# Designing a nanobody against Helicobacter bilis DNA primase

The target is DNA primase from Helicobacter bilis, possibly a single domain of it: MPTPLTKPLVCYHEKQTNTQGETMIAKERIQEVKDKDLVNVCERLGIELQKNGRNYVAICPFHIENKASFTINTQKNLWYCFGCGEGGDTIKLYMKMKNVNFVKAIDELSILA

The starting binder is a nanobody of 121 residues: QVQLVETGGGSVQAGDSLTLSCAASERIDSFLRMGWYRQVPGKEREPVAALWVPVGRGNYADSVEGRFTISRDNAKNTMYLRMSSLKPEDTAVYYCAATMRDLTGLYLKYWGQGTQVTVSS

In silico complex, binder last:
Amino acid sequence: MPTPLTKPLVCYHEKQTNTQGETMIAKERIQEVKDKDLVNVCERLGIELQKNGRNYVAICPFHIENKASFTINTQKNLWYCFGCGEGGDTIKLYMKMKNVNFVKAIDELSILA
Amino acid sequence: QVQLVETGGGSVQAGDSLTLSCAASERIDSFLRMGWYRQVPGKEREPVAALWVPVGRGNYADSVEGRFTISRDNAKNTMYLRMSSLKPEDTAVYYCAATMRDLTGLYLKYWGQGTQVTVSS
């Protein structure tokens, strides 16, 4: 009798998924990337964070300014710029900074230490 | 410690092009952000263009968007500002600036001495 440890259906599903020519990203992988510490990611991207209470501020990389208006809410792991109105999560920041699409941002953030 | 030296300023006619150079005493990849500022007498220094070094992203003031381009040459440790379609309103002293993080984690900012750009009608 075959053991439950051998499941040829798994191999078949992986091949079927790839035949549509679309890349599927598991929800769990997306969430792992979203949860990467935004402070660390910003520092790796060269954003000069200064502590402001429990949050951080910086000169915004998405518009020209003299006064820091880019903020990180560390409790929510979200950024927002009061100067230009842009904001989002770690993935959106990476996409905008590097000018890359969602799939590429996920891949690059996944290997970012 | 770090030295930044601007060159390439001068007098030109409206509509001309001019390229400014900022030679650095450190490798460009040692900096986090580099940029160009300009100052007209009696007014505050204003940002013109910025380069976010680790990612290569450039940002520009609205007044120069589409006319100015910031770039770099790593082999020469030099940042550039290519200015095209120059207007009399672009007349100013242009300064380059760069930021870096020191060994203790503090952010440091360095300025060049400035170069004059004069655009006649």
């Amino acid at each position: 009798m075959p053991t439950p440890l051998t499941k040829p259906l798994v191999c078949y599903h992986e091949k079927q998924t790839n035949t549509q020519g679309e890349t599927m990203i598991a929800k769990e992988r997306i969430q792992e990337v979203k949860d990467k510490d935004l402070v660390n990611v910003c520092e790796r991207l060269g954003i000069e964070l200064q502590k402001n209470g429990r949050n951080y501020v910086a000169i915004c990389p998405f518009h020209i300014e003299n006064k820091a208006s880019f903020t990180i809410n560390t409790q929510k792991n979200l950024w927002y710029c009061f100067g230009c109105g842009e904001g989002g999560d770690t993935i959106k920041l990476y996409m905008k900074m590097k000018n890359v699409n969602f799939v590429k941002a996920i891949d690059e953030l996944s290997i970012l230490a | 410690q770090v030295q930044l030296v601007e060159t390439g300023g001068g007098s030109v006619q409206a509509g001309d092009s001019l390229t400014l150079s900022c030679a650095a005493s450190e490798r460009i990849d040692s900096f986090l952000r580099m940029g160009w500022y300009r100052q007209v007498p009696g007014k505050e220094r204003e940002p013109v263009a910025a380069l976010w070094v680790p990612v290569g992203r450039g940002n520009y003031a609205d007044s120069v968007e589409g006319r100015f381009t910031i770039s770099r040459d790593n082999a020469k440790n030099t940042m550039y500002l290519r200015m095209s379609s120059l207007k009399p309103e672009d007349t100013a002293v242009y300064y380059c600036a760069a930021t870096m993080r020191d060994l203790t984690g503090l952010y440091l900012k360095y300025w060049g001495q400035g170069t004059q750009v004069t655009v006649s009608s």

The site consists mainly of two target loop segments, G46 to L49 and I59 to N66, bordered by helical residues that include L45 and K96 to K98. The binder's CDR1 and CDR3 loops gather around the acidic target residue E48, while CDR2 covers a largely nonpolar patch around target P61. Numbering is sequential along each chain and follows no antibody scheme. All structures and binding effects described here are computed, not measured.

Each trial mutates the reference, meaning the best design so far, and is compared with it.

## Trial 1: R33I and Y107I

Binder R33 in CDR1 forms a salt bridge with target E48, and Y107 in CDR3 rests against the same glutamate. Replacing both with isoleucine gives a far poorer predicted binder. No reliable pose emerges. The loss of polar partners for E48 is a plausible cause, but the two effects cannot be separated.

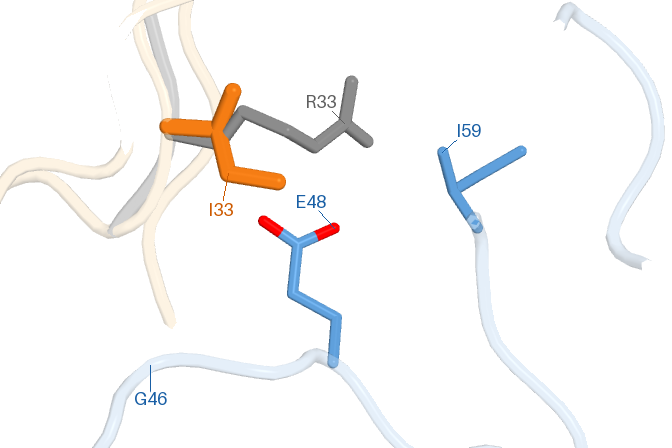
R33I is overlaid on the reference pose near target G46, E48 and I59, with the old side chain gray, the new one orange and target residues blue. Dashes in these pictures mark polar contacts in a single prediction; some don't hold up in repeat predictions, and the text doesn't count them.

## Trial 2: L106V

This mutation shortens a CDR3 leucine that has no consistent contact with the target. The prediction is essentially unchanged, and the reference is kept. Valine also stays clear of the target, which probably explains the tolerance.

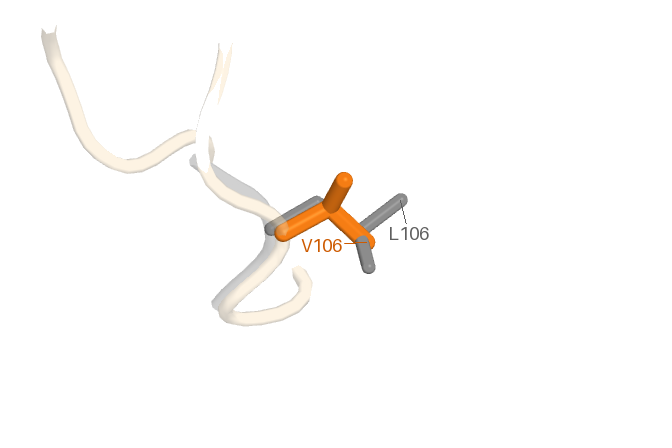
L106V is shown with no target residue near enough to draw.

## Trial 3: Y107G

Glycine removes the binder ring that lies against target E48. The variant comes out far behind in the prediction. G107 makes no steady contact, and binder T99 loses its hydrogen bond to E48, although new contacts form with target G46 and Q50. A substantial side chain at 107 may help organize CDR3 around the glutamate.

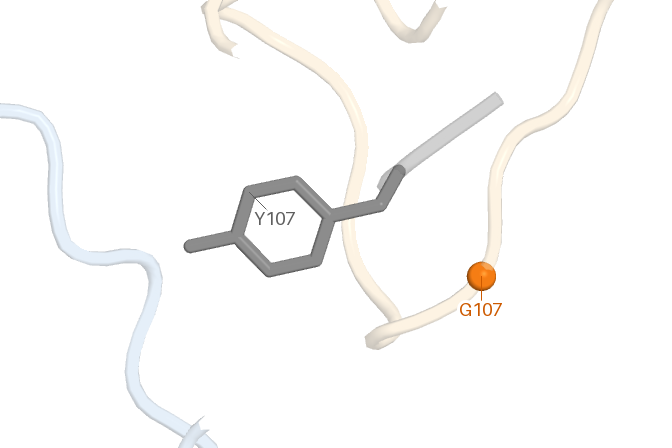
Y107G is shown with the old binder overlaid on the new pose and no target residue near enough to draw.

## Trial 4: L32I and R57Y

Binder L32 in CDR1 touches target E48. R57 in CDR2 hydrogen-bonds to the backbone of target P61 and K96 and leans on F62. The pair of mutations is predicted to be severely damaging, and the binder cannot be placed reliably. Tyrosine probably cannot reproduce arginine's bridge between backbone segments, though L32I may contribute.

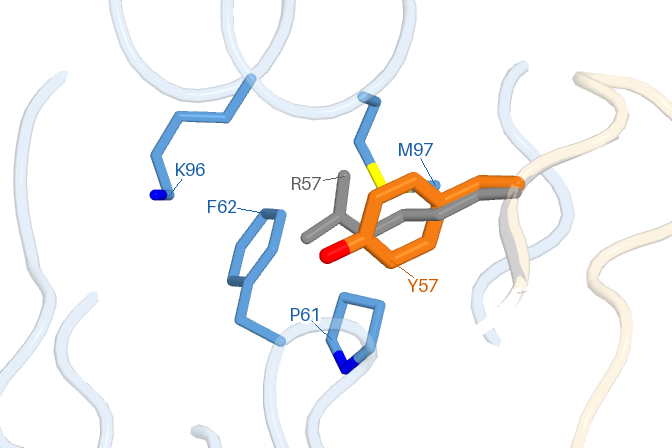
R57Y is shown with target P61, F62, K96 and M97.

## Trial 5: R33N and W52V

Binder R33 pairs with target E48, while W52 in CDR2 lies across target I59, C60 and P61. With both shortened, the design falls far behind in the prediction. It has no dependable pose. Valine may be too small to cover the tryptophan's patch, but a positive charge is lost at the same time.

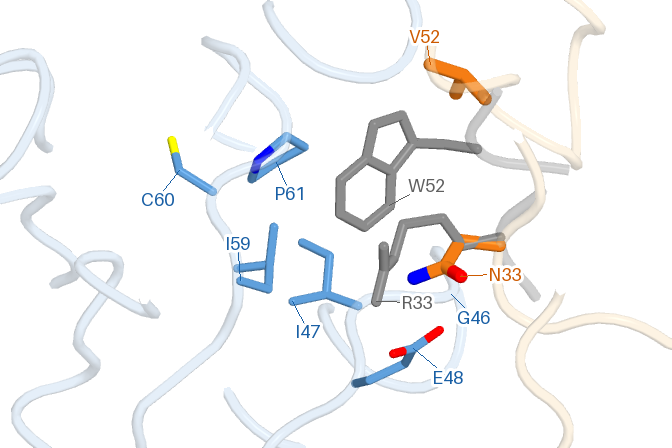
R33N and W52V are overlaid on the reference pose beside target G46, I47, E48, I59, C60 and P61.

## Trial 6: L32S and Y107K

Binder L32 and Y107, which both touch target E48, become a small polar residue and a long basic one. The result is a better predicted binder and becomes the reference.

S32 hydrogen-bonds to E48 and touches target G46, while K107 lies against E48. The backbone of binder M100 gains a hydrogen bond to E48, and binder W52 reaches target G46 and I47. Binder R33 loses its salt bridge, and K107 does not form one in its place. Hydrogen bonds and a nearby positive charge probably suit the carboxylate, although neither mutation can be credited alone.

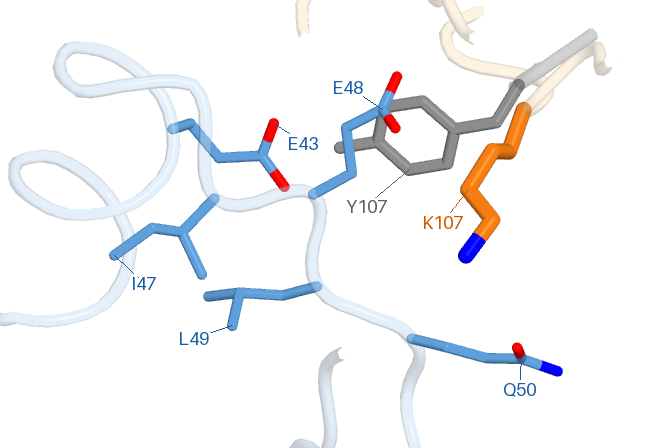
Y107K is shown with target E43, I47, E48, L49 and Q50.

## Trial 7: P54F and R57P

In CDR2, P54 touches target L45 and G46, and R57 bonds to the target backbone at P61 and K96. Together the mutations are predicted to be highly damaging, leaving no trustworthy pose. Proline cannot donate arginine's hydrogen bonds, a possible explanation that this pair alone cannot establish.

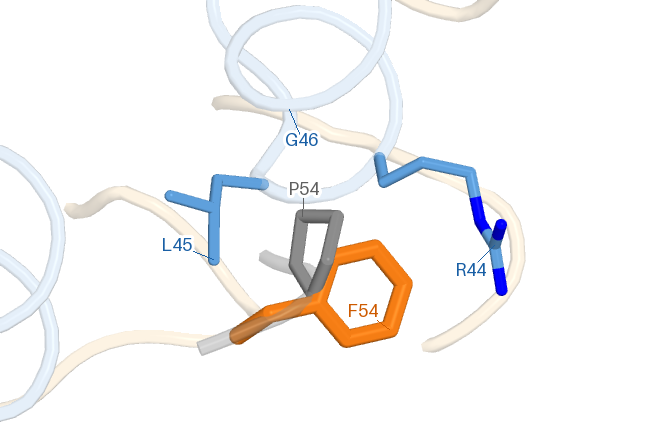
P54F is shown with target R44, L45 and G46.

## Trial 8: W52V and V55P

Binder W52 now spans target G46, I47, I59 to P61 and M97, and binder V55 meets target L45, M97 and K98. The double mutant is a much poorer predicted binder. Its placement is uncertain. As in trial 5, losing the broad indole ring is a likely factor, and proline may also distort CDR2.

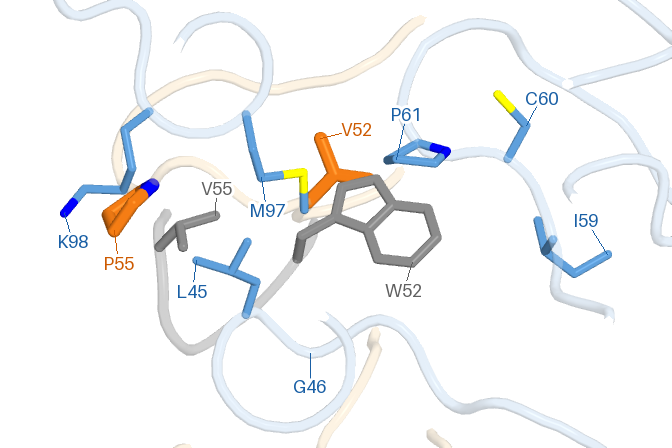
W52V and V55P are overlaid on the reference pose beside target L45, G46, I59, C60, P61, M97 and K98.

## Trial 9: P54V and T99E

Binder P54 sits against target L45 and G46, and T99 in CDR3 hydrogen-bonds to target E48. The variant comes out about level in the prediction and is not carried forward. V54 keeps proline's contacts. E99 puts a negative charge close to E48, but binder R101 gains a salt bridge to that target residue, perhaps offsetting the repulsion.

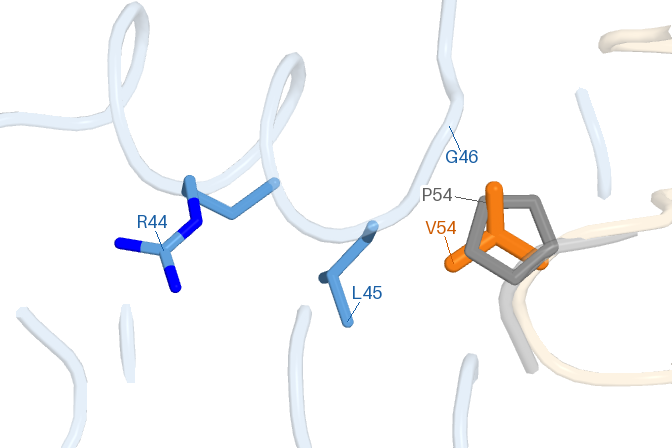
P54V is shown with target R44, L45 and G46.

## Trial 10: P54T and V55A

Between them, binder P54 and V55 cover target L45, G46, M97 and K98. The mutations are predicted to be tolerated without benefit, so the reference stands. T54 retains only L45 and A55 only M97, while binder R33 regains its salt bridge to target E48. This edge of CDR2 seems able to give up some packing.

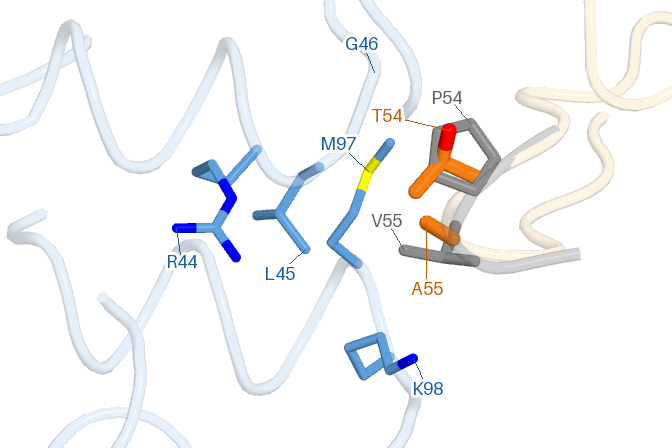
V55A and P54T are shown with target R44, L45, G46, M97 and K98.

## Trial 11: K107G

The binder lysine lying against target E48 becomes glycine. The prediction puts this variant far behind. G107 has no lasting contact, the bond from binder M100 to E48 disappears, and binder R101 loses a salt bridge to target E43. Binder R33 pairs with E48 again, evidently without compensating. As in trial 3, glycine probably loosens CDR3.

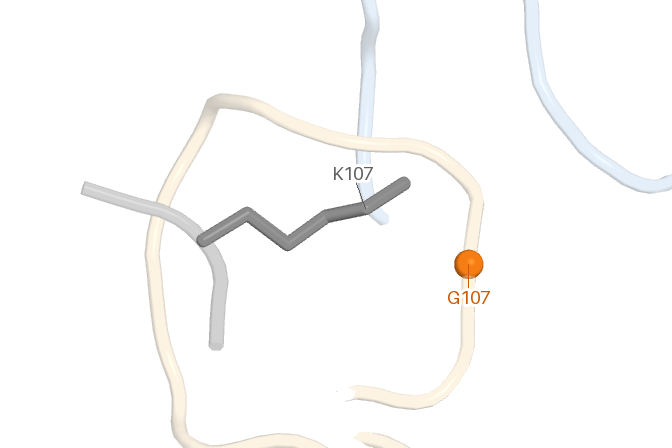
K107G is shown with the old binder overlaid on the new pose and no target residue near enough to draw.

## Trial 12: W52H and R101F

Binder W52 covers the patch around target P61. R101 in CDR3 forms a salt bridge with target E43 and a hydrogen bond to the backbone of target L49. Changing both yields a far poorer predicted binder with no well-defined pose. Histidine offers less nonpolar surface, and phenylalanine can make neither of arginine's bonds, so either could be responsible.

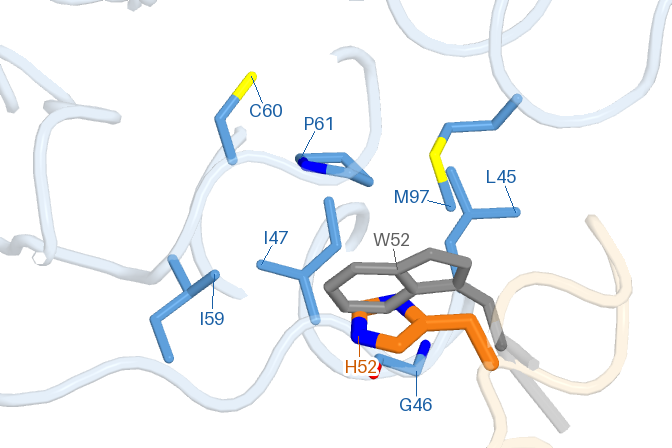
W52H is shown with target L45, G46, I47, I59, C60, P61 and M97.

## Trial 13: R57K and K107G

Binder R57 bonds to the backbone of target P61 and K96, and binder K107 touches target E48. The combination is predicted to be very damaging. K57 still touches target F62 and M97 but loses the hydrogen bonds, while G107 leaves E48. Because K107G alone causes a large drop, the cost of R57K remains unknown.

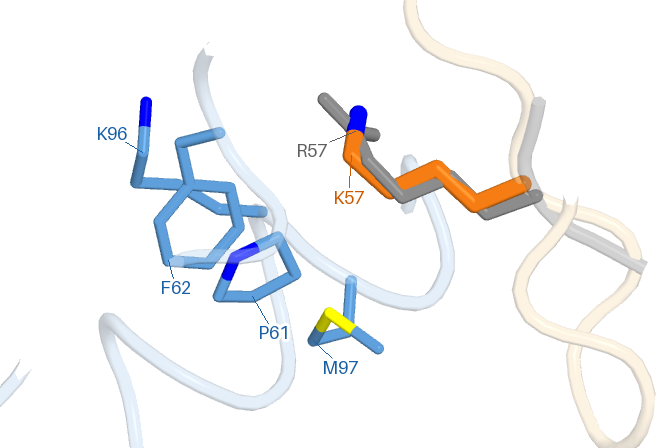
R57K is shown with target P61, F62, K96 and M97.

## Trial 14: N59F and T99S

N59 in CDR2 hydrogen-bonds to the backbone of target P61 and touches I64, while binder T99 bonds to target E48. The variant trails far behind in the prediction, and no credible pose is found. Serine keeps a hydroxyl whereas phenylalanine has no polar group, making N59F the likelier, though unproven, cause.

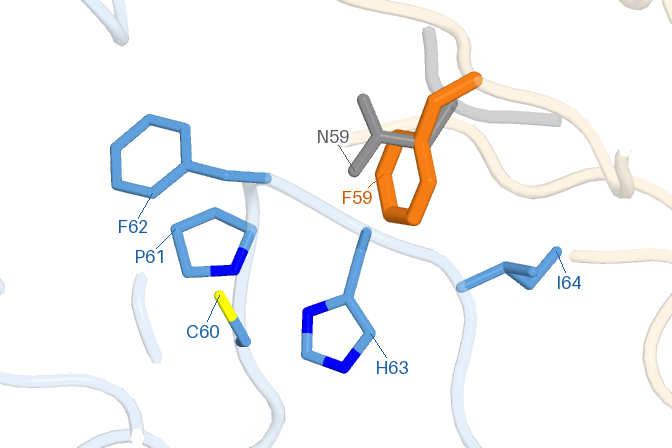
N59F is shown with target C60, P61, F62, H63 and I64.

## Trial 15: M100P

M100 in CDR3 hydrogen-bonds to target E48 through its backbone. Proline here makes a much poorer predicted binder. P100 only grazes E48, and binder R101 loses its salt bridge to target E43, despite new contacts elsewhere in CDR3. Proline lacks a backbone NH, which probably accounts for the lost hydrogen bond, and its ring may reshape the loop.

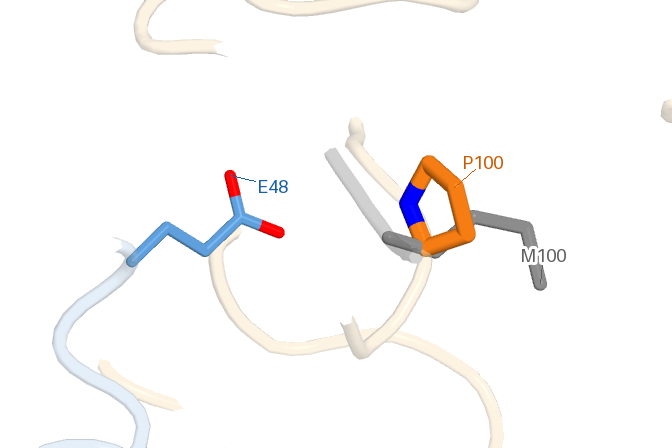
M100P is shown with target E48.

## Trial 16: P54F

Binder P54, which touches target L45 and G46, becomes phenylalanine, this time alone. The mutation is predicted to be advantageous, and the variant becomes the reference.

F54 touches the same residues, while binder W52 loses contact with target G46 and I47, so the contacts do not explain the gain. The ring may cover L45 more fully than proline, valine or threonine. The result also points to R57P as the damaging partner in trial 7.

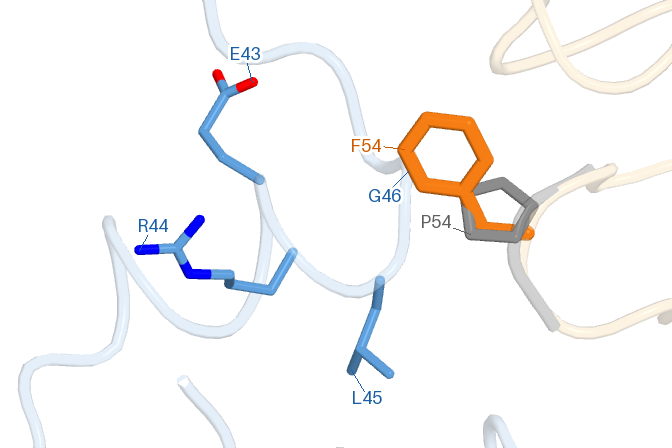
P54F is shown with target E43, R44, L45 and G46.

## Trial 17: R57S

Serine replaces the binder arginine that bonds to the backbone of target P61 and K96 and rests on F62. This design comes out far behind in the prediction. S57 makes no stable contact, and binder M100 loses its bond to target E48. The single mutation suggests that arginine's reach and hydrogen-bonding head matter, consistent with the tyrosine, proline and lysine variants.

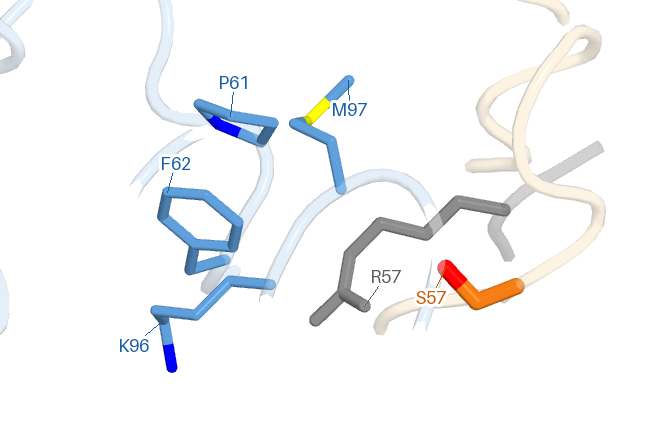
R57S is shown with target P61, F62, K96 and M97.

## The final design

The best design comes from trial 16 and carries L32S, P54F and Y107K. It is a far better predicted binder than the start, with a confidently modelled interface.

Its sequence is: QVQLVETGGGSVQAGDSLTLSCAASERIDSFSRMGWYRQVPGKEREPVAALWVFVGRGNYADSVEGRFTISRDNAKNTMYLRMSSLKPEDTAVYYCAATMRDLTGLKLKYWGQGTQVTVSS

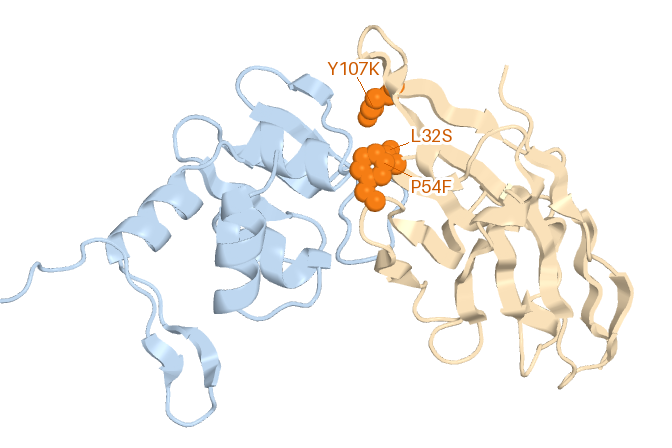
The final complex is shown with the target pale blue, the binder pale orange and the side chains that differ from the start as orange spheres.

## What this target wants from a binder

Around target E48, the predictions favor hydrogen-bond donors and a nearby positive charge: binder S32 together with the long side chain of K107, and a free backbone NH at 100. Binder T99 also bonds to E48, although it appears replaceable, and R101 links CDR3 to target E43 and L49.

In CDR2, they favor arginine at 57 to reach the target backbone at P61 and K96, and phenylalanine at 54 over target L45 and G46. The broad ring of binder W52 and the amide of N59 appear worth keeping, although these, like R101, are changed only in pairs. Binder position 55 accepts a smaller nonpolar residue, at least alongside P54T.

The predictions most clearly disfavor glycine at binder position 107, proline at 100, and serine or proline at 57.